# Side-chain replacements in a nanobody designed against a VapC toxin

The target was a type II toxin-antitoxin system VapC family toxin from Chloroflexota.

Target sequence: MTNSSIVDWLIIDAGVGYAMSVMDAETTHLRAIIASKVSLGMRLGAPVLWRYELTSIFTKSLHFGLLSETSARQALELSGEIAITLYSPDDELVRQAYAWTLRLKRAAAYDSFYLALAQRLNCELWTTDHKLFQAAGVPWVRFVGGAIDDVPTQTAS

Starting nanobody, numbered sequentially rather than by an antibody scheme: QVQLQESGGGLVQPGGSLRLSCAASGSSFRRMRFGWYRQDPGKGRELVALIRTDGSTAYAGSVKGRFTISRDNAKNTVYLEMSSLKPEDTAVYYCNAVILDYSHLILEFWGQGTQVTVSS

A model of the two together, with the target as the first chain:
């Protein structure tokens, strides 16, 4: 029997995608938490932009020697195995991202698509971008760029 | 802000050994890839060795088997052990750190360098 409240969404940014794709000790805790949530029925989502950004992070990491050639190739392959729903922008999402950008007093709208999408789906956005987390200042945006125990479980700011 | 401070350079005879140290400030040491570069006057910097966050390493062919890079996460320090030194190893040696920050930017930091001179 399917309960209408079974589907829970989580919007993740490219930094979280990176953390899910690299197999090192610093990302083990975040990977485990996300895997647990997915096993309990959570679905991952992102703007289609997520794929472009994540690919760039892998090639930059290879270029600057953060990842070996083997590790970068493995991370790219693992990222393609992430079960994630990617959203193309429609006119309403564009308008909402535009409004968020102005609200945050920013020049570029790319990060605001993550905010707009999470707001549309009435779910959390998990981000490794501390500046975005602080600028958004809402309880449904969570910073996960350090150890999860080092970030608030809710934004009281 | 990350600051890198090299030490351990000096004058040594061919065949001798030196240990270079690079002390790193800041809280992000474990997330950084470190490298040693060297530079002759009038030339660009060349990579000598690097060590990644997972401990894996890479070496320039000219130093493989003679130099060893290591890191001590407890002391926030990176080392270059140099043995069987040759006159062509004479250079200024620079410590380098690279990190992917939380905004998906590559940040790169350099020390001020330490002189190694190999001559009789």
């Amino acid at each position: 029997m399917t309960n209408s409240s079974i589907v829970d969404w989580l919007i993740i940014d490219a930094g979280v995608g990176y953390a899910m794709s690299v197999m090192d000790a610093e990302t083990t805790h975040l990977r485990a938490i996300i895997a647990s949530k997915v096993s309990l029925g959570m679905r991952l989502g992102a703007p289609v932009l997520w794929r472009y950004e994540l690919t760039s992070i892998f090639t930059k990491s290879l270029h600057f020697g953060l990842l070996s050639e083997t590790s970068a190739r493995q991370a790219l392959e693992l990222s393609g195995e992430i079960a994630i729903t990617l959203y193309s922008p429609d006119d309403e999402l564009v308008r909402q991202a535009y409004a968020w950008t102005l609200r945050l007093k920013r020049a570029a709208a790319y990060d605001s698509f993550y905010l707009a999408l999470a707001q549309r789906l009435n779910c959390e956005l998990w981000t490794t971008d501390h500046k975005l987390f602080q600028a958004a200042g809402v309880p449904w945006v969570r910073f996960v760029g350090g150890a999860i125990d080092d970030v608030p479980t809710q934004t009281a700011s | 802000q990350v600051q890198l401070q090299e030490s351990g350079g000096g004058l040594v005879q061919p065949g001798g050994s030196l240990r270079l140290s690079c002390a790193a400030s800041g809280s992000s040491f474990r997330r950084m890839r470190f490298g040693w570069y060297r530079q002759d006057p009038g030339k660009g910097r060349e990579l000598v060795a690097l060590i990644r966050t997972d401990g894996s390493t890479a070496y320039a062919g000219s130093v493989k088997g003679r130099f060893t890079i290591s890191r001590d996460n407890a002391k926030n320090t990176v080392y270059l052990e140099m043995s069987s030194l040759k006159p062509e190893d004479t250079a200024v040696y620079y410590c380098n750190a690279v990190i992917l920050d939380y905004s998906h930017l590559i940040l790169e930091f350099w020390g001020q360098g330490t002189q190694v001179t190999v001559s009789s």

Every structure here was computed, and every reported effect reflects a model's assessment of the predicted interface rather than a measurement.

## Design 1: Ser28 to Phe

Our model suggested that replacing Ser28 with Phe had little effect on recognition of the target. In CDR1, the serine had made no lasting contact, whereas the phenyl ring lay against target Asp150, Val151 and Pro152. The binder also shifted, and its Arg30 met target Glu26. These added contacts brought no net benefit, so the starting design remained the incumbent.

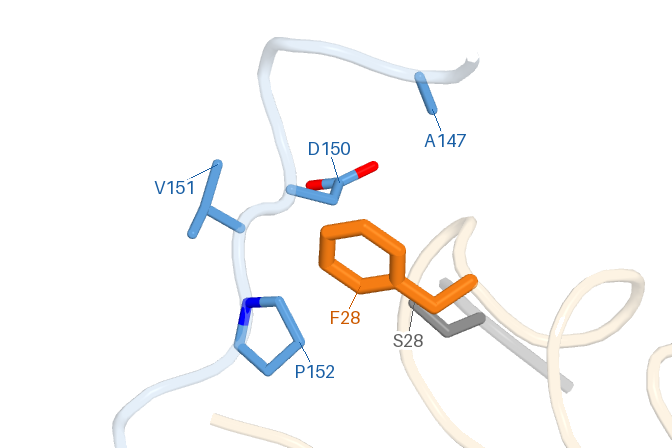
Ser28 to Phe, with the old side chain in gray, the new one in orange and target Ala147, Asp150, Val151 and Pro152 in blue. Each close-up shows one of several predicted models, with close polar atoms joined by dashes; some don't hold up in repeat predictions, and the text doesn't count them.

## Design 2: Tyr102 to Leu

Tyr102 to Leu: no appreciable change in predicted binding. This CDR3 tyrosine had rested on target Thr128 and Gly145 and hydrogen-bonded to the Gly145 backbone. Leucine touched target Phe143 instead, a nonpolar contact that may have offset those losses. The replacement was not kept.

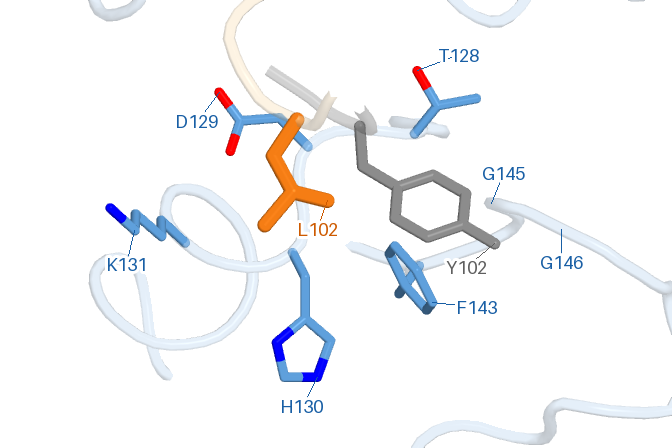
Tyr102 to Leu, with target residues including Thr128, Phe143 and Gly145.

## Design 3: Arg31 to Tyr and Ile106 to Leu

With Arg31 changed to Tyr and Ile106 to Leu, the nanobody was predicted to bind more loosely than the incumbent. Arg31 in CDR1 had only grazed target Glu26 and Leu66, while Ile106 in CDR3 had leaned on target Phe64. The variant could not be placed reliably, so its contacts offered no explanation and neither replacement could be singled out. Both were dropped.

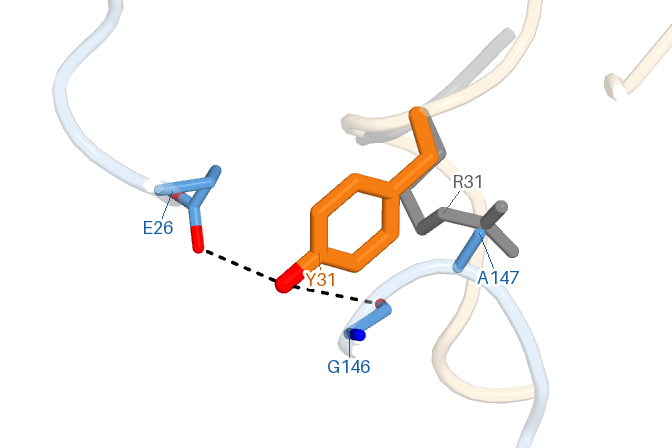
Arg31 to Tyr, with target Glu26, Gly146 and Ala147.

## Design 4: Arg33 to Lys and His104 to Asn

The model indicated that Arg33 to Lys together with His104 to Asn hindered recognition. Arg33 in CDR1 had hydrogen-bonded to the backbone of target Phe64 and lain along Gly65 and Leu66. His104 in CDR3 had contacted target Ala14, Gly15 and Ile57, with a hydrogen bond from its own backbone to target Lys60.

Lysine lacks arginine's broad array of hydrogen-bond donors, and asparagine offers less packing surface than histidine. Either could have mattered, but the variant's placement was too uncertain to tell. The incumbent stayed.

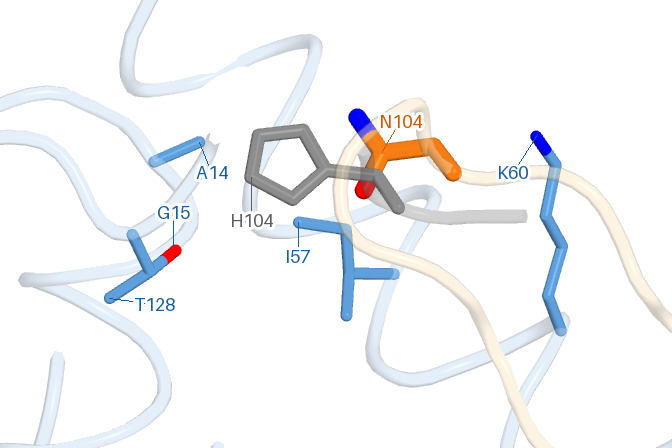
His104 to Asn, with target Ala14, Gly15, Ile57, Lys60 and Thr128.

## Design 5: His104 to Leu

His104 to Leu: a better predicted binder. Leucine kept the contacts with target Ala14, Gly15 and Ile57, although the backbone hydrogen bond to target Lys60 disappeared. The retained patch is nonpolar, so an aliphatic side chain probably suited it better than a polar imidazole ring. This design became the incumbent.

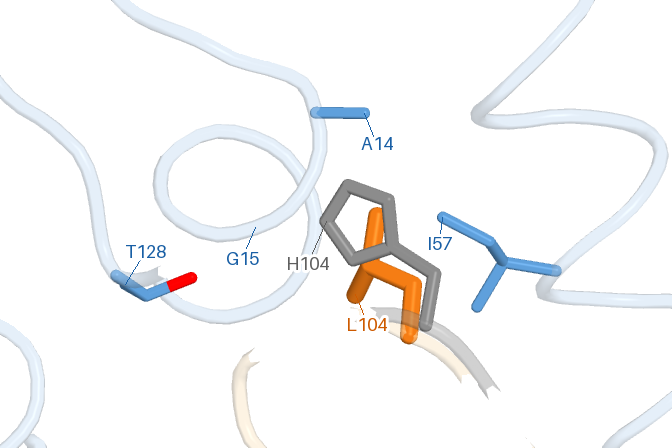
His104 to Leu, with target Ala14, Gly15, Ile57 and Thr128.

## Design 6: Leu104 to Phe

As for Leu104 to Phe, modelled binding was looser than the incumbent's. Leucine had fitted against target Ala14, Gly15 and Ile57, but phenylalanine gave no dependable arrangement. Since both are hydrophobic, the size or flat shape of the ring may have been the difficulty. Leu104 was retained.

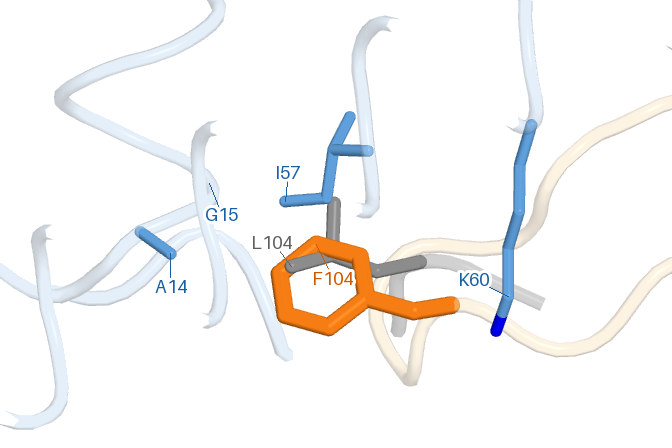
Leu104 to Phe, with target Ala14, Gly15, Ile57 and Lys60.

## Design 7: Tyr102 to Ile

Our model suggested that Tyr102 to Ile impaired recognition. In the incumbent, the tyrosine touched target Thr128 and Gly145, hydrogen-bonded to the Gly145 backbone, and used its own backbone to bond to Thr128. The isoleucine variant could not be positioned with confidence. Leucine had been tolerated here in the starting design, so branching close to the backbone may have disturbed the loop. The replacement was discarded.

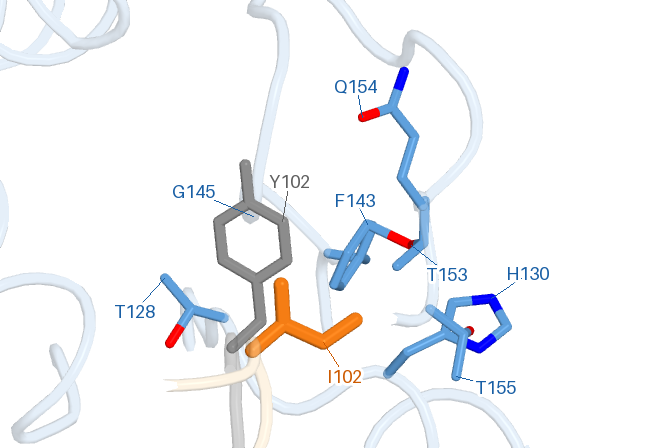
Tyr102 to Ile, with target residues including Thr128, His130, Phe143 and Gly145.

## Design 8: Arg33 to Ile

Arg33 to Ile: a far worse binder by prediction. Arginine had reached along target Gly65 and Leu66 and hydrogen-bonded to the Phe64 backbone. Isoleucine's short, nonpolar side chain cannot make that bond, a plausible cause, although no trustworthy complex emerged to confirm it. Arg33 stayed.

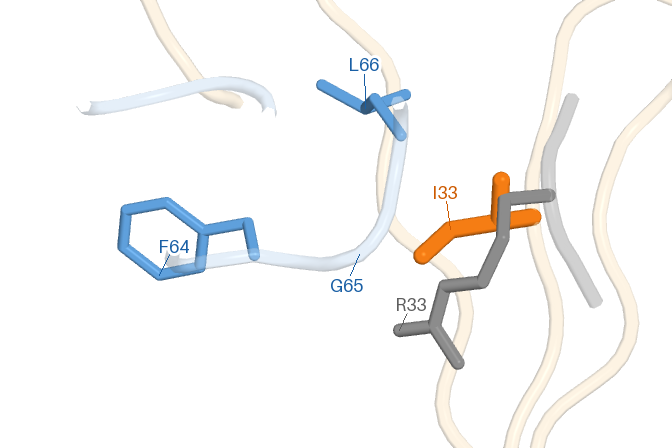
Arg33 to Ile, with target Phe64, Gly65 and Leu66.

## Design 9: Arg52 to Trp

With Arg52 replaced by Trp, the nanobody was expected to bind much more loosely. This CDR2 arginine had hydrogen-bonded to the backbone of target Gly65 and rested against Leu67 and Ser68. The variant's position on the target was unresolved. A rigid, bulky indole presumably could not follow this target loop as a flexible arginine did, and Arg52 was kept.

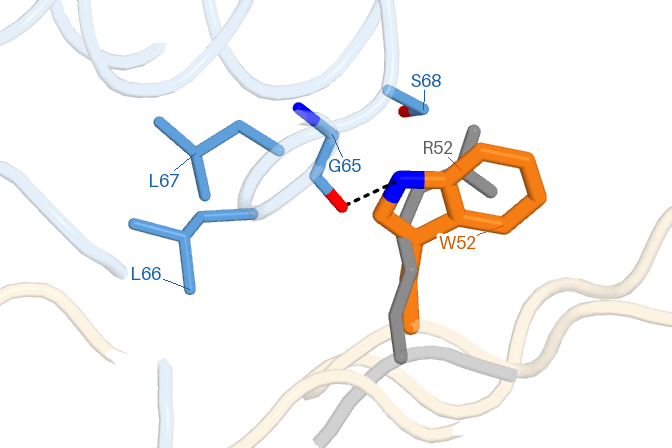
Arg52 to Trp, with target Gly65, Leu66, Leu67 and Ser68.

## Design 10: Ser28 to Leu

The model indicated that Ser28 to Leu left recognition essentially unchanged. Neither side chain held a persistent contact with the target, so the added hydrophobic surface apparently went unused. Binder Tyr102 gained a contact with target Gly146, without evident benefit. The incumbent stood.

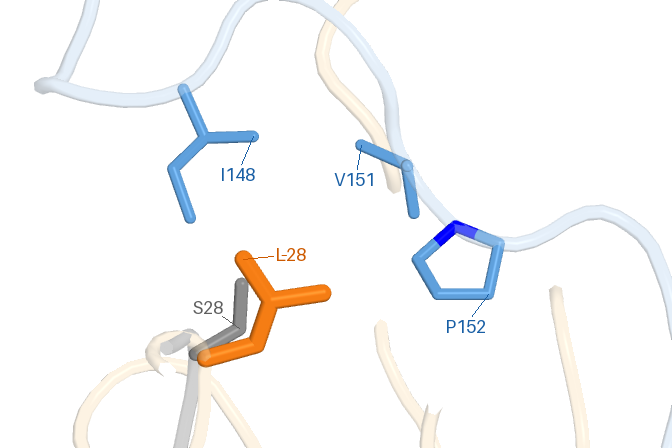
Ser28 to Leu, with target Ile148, Val151 and Pro152.

## Design 11: Ser28 to Phe and Tyr102 to Gly

Ser28 to Phe with Tyr102 to Gly: a far better predicted binder. Where serine had lacked a steady partner, Phe28 settled on target Ile148 and Pro152. Gly102 gave up the tyrosine's packing and its bond to target Gly145, but kept the backbone hydrogen bond to target Thr128. Elsewhere, binder Arg31 met target Ile148, binder Asp101 met target Val151, and binder Ser103 exchanged its hydrogen bond to target Asp129 for simple packing.

Removing the tyrosine ring may have let the target's C-terminal stretch lie closer to the binder, with Phe28 covering its nonpolar side chains. However, Phe28 alone had been neutral in the starting design and Gly102 was not tested alone, so the gain could be assigned only to the pair. Both entered the incumbent alongside Leu104.

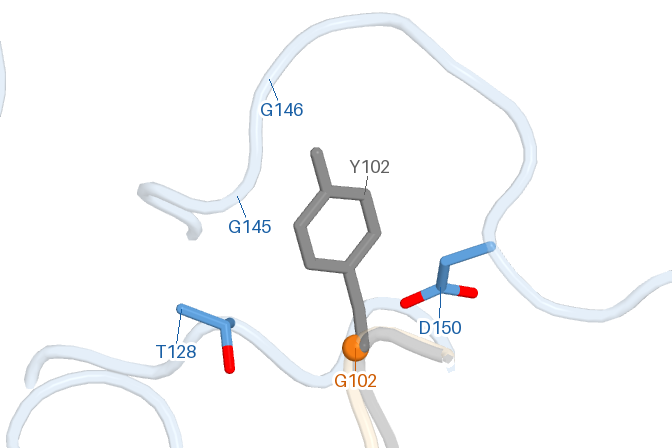
Tyr102 to Gly, with target Thr128, Gly145, Gly146 and Asp150.

## Design 12: Leu104 to His

On returning Leu104 to His, computed binding became far looser. Leucine had covered target Ala14, Gly15 and Ile57, whereas the histidine variant found no reliable placement. This agreed with design 5 and suggested that the patch still favored an aliphatic partner after the other replacements. Leu104 remained.

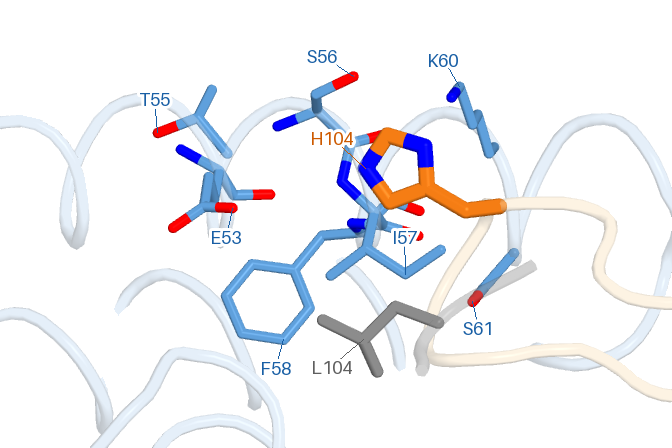
Leu104 to His, with the variant laid onto the earlier design's pose and target residues including Glu53, Ile57, Lys60 and Ser61.

## Design 13: Leu104 to Phe and Ile106 to Gln

Our model suggested that Leu104 to Phe with Ile106 to Gln severely hindered recognition. Phe104 kept target Gly15 and Ile57, lost Ala14, and formed a backbone hydrogen bond to target Lys60. Gln106 still touched target Phe64, but brought a polar amide to that aromatic ring.

The changes spread across the interface. Binder Arg52 lost its bond to target Gly65, and binder Val98 lost contact with target Leu66. Binder Leu100 left target Tyr18 for Ser61 and Leu66, while binder Thr53 gained a hydrogen bond to the Leu66 backbone. A poorer CDR3 fit may have unsettled its neighbors, but the two replacements' shares could not be separated. Neither was kept.

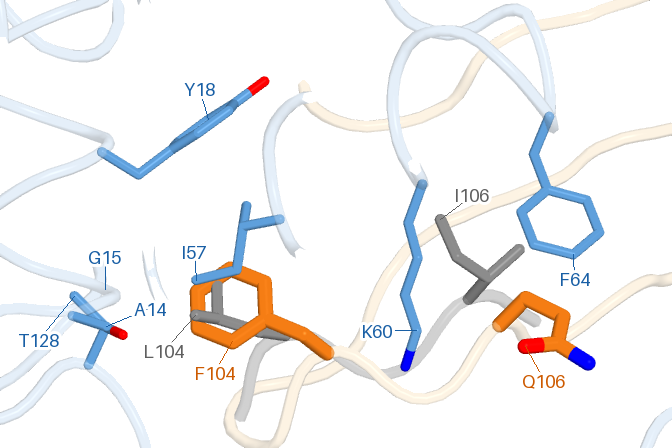
Leu104 to Phe and Ile106 to Gln, with target residues including Ala14, Gly15, Ile57, Lys60 and Phe64.

## Design 14: Ile106 to Thr

Ile106 to Thr: a worse binder in the model. Both side chains contacted target Phe64, so no lost partner explained the result. Threonine keeps isoleucine's branching but is smaller and carries a hydroxyl, which probably made it a poorer match for the nonpolar ring. Ile106 was retained.

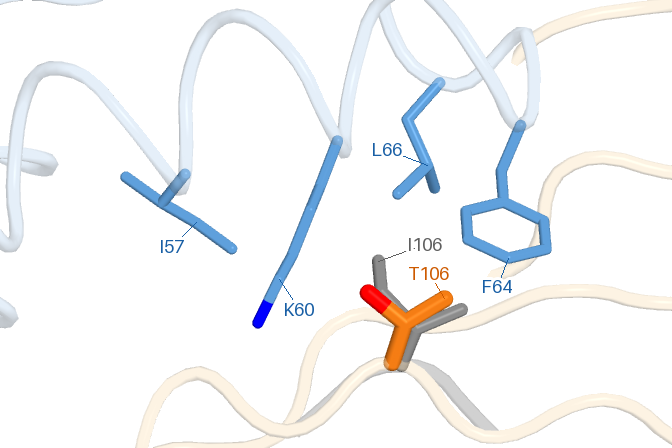
Ile106 to Thr, with target Ile57, Lys60, Phe64 and Leu66.

## Design 15: Ile99 to Leu

As for Ile99 to Leu, the variant was predicted to bind much like the incumbent. This CDR3 isoleucine had only brushed target Leu66, and leucine made no sustained contact. Binder Leu107 also lost its contact with target Val151, at no evident cost. Position 99 seemed peripheral to the interface, and the replacement was not adopted.

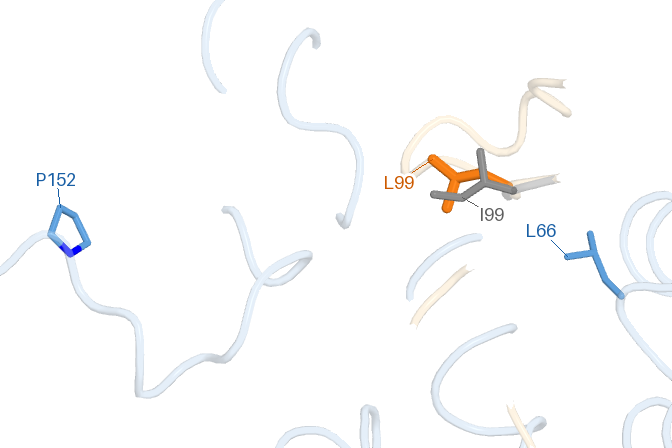
Ile99 to Leu, with target Leu66 and Pro152.

## Design 16: Phe28 to Asn and Leu100 to Phe

The model indicated that Phe28 to Asn with Leu100 to Phe made little difference to recognition. Phe28 had rested on target Ile148 and Pro152, whereas asparagine only skimmed Ala147, Ile148 and Val151. In CDR3, Phe100 kept leucine's contacts with target Tyr18 and Ile57 and added Gly15.

The binder shifted, and its Leu104 left target Ala14 and Gly15, gaining a contact with target Glu53 and a backbone hydrogen bond to Lys60. Binder Arg31 bonded to the backbone of target Gly145, while binder Asp101 lost target Val151. Gains and losses may have cancelled, so neither replacement was shown to be neutral alone. The incumbent was unchanged.

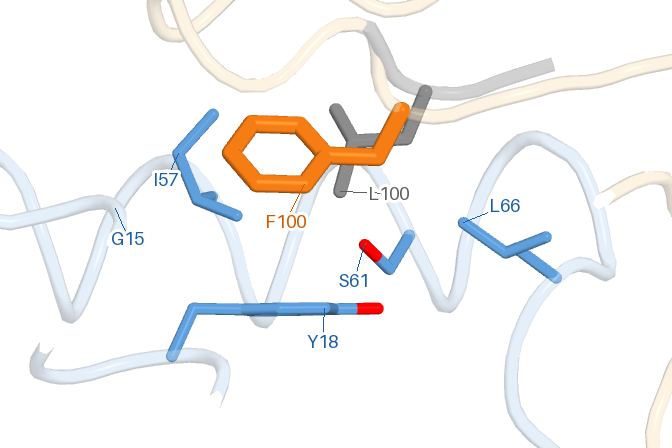
Leu100 to Phe, with target Gly15, Tyr18, Ile57, Ser61 and Leu66.

## Design 17: Leu105 to Arg

With Leu105 replaced by Arg, the nanobody was predicted to bind more tightly. This CDR3 leucine had had no regular partner on the target. Arginine lay near target Lys131, another positive charge, and binder Asp101 lost its contact with target Val151. These contacts did not explain the improvement, since like charges ordinarily repel. The replacement was carried forward.

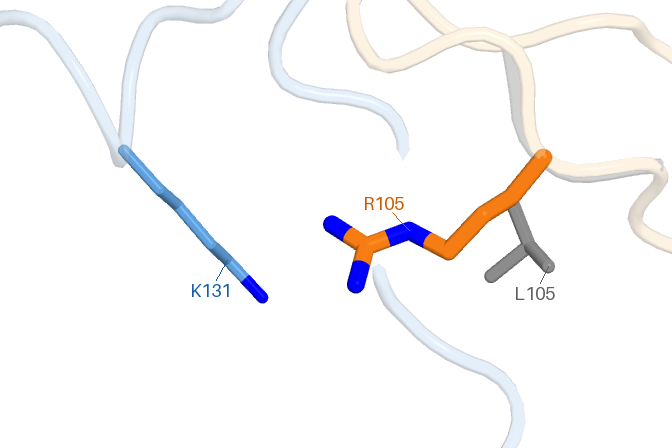
Leu105 to Arg, with target Lys131.

## The final design

Design 17 was the best overall, combining Ser28 to Phe, Tyr102 to Gly, His104 to Leu and Leu105 to Arg. It was predicted to bind far better than the starting nanobody, and its interface was modelled with confidence.

Final sequence: QVQLQESGGGLVQPGGSLRLSCAASGSFFRRMRFGWYRQDPGKGRELVALIRTDGSTAYAGSVKGRFTISRDNAKNTVYLEMSSLKPEDTAVYYCNAVILDGSLRILEFWGQGTQVTVSS

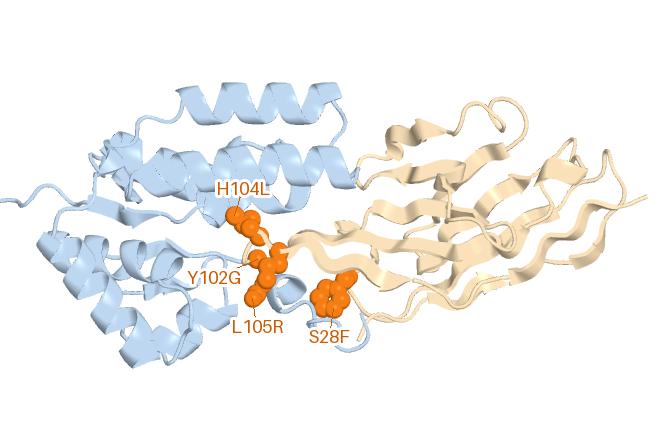
The whole final complex, with the target in pale blue, the binder in pale orange and the side chains that differ from the start as orange spheres.

## What this target wanted from a binder

The predictions favored arginine at binder positions 33 and 52, where long hydrogen-bond donors reached the backbone of target Phe64 and Gly65. In CDR3 they favored medium-sized aliphatic side chains: Leu104 against target Ala14, Gly15 and Ile57, and Ile106 against target Phe64. Binder Val98 on target Leu66 and binder Leu100 on target Tyr18 and Ile57 extended this nonpolar surface.

They also favored Phe28 and Gly102 as a pair. In the final complex, Gly102 held its backbone bond to target Thr128, and Phe28 lay on target Asp150, Val151 and Pro152. Nearby, binder Arg31 touched target Ile148 and formed a salt bridge with Asp149. Arginine was preferred to leucine at binder position 105, for reasons that remained unclear.

The replacements to avoid, by these predictions, were above all isoleucine at binder position 33, tryptophan at 52 and histidine at 104, followed by phenylalanine at 104, isoleucine at 102 and threonine at 106.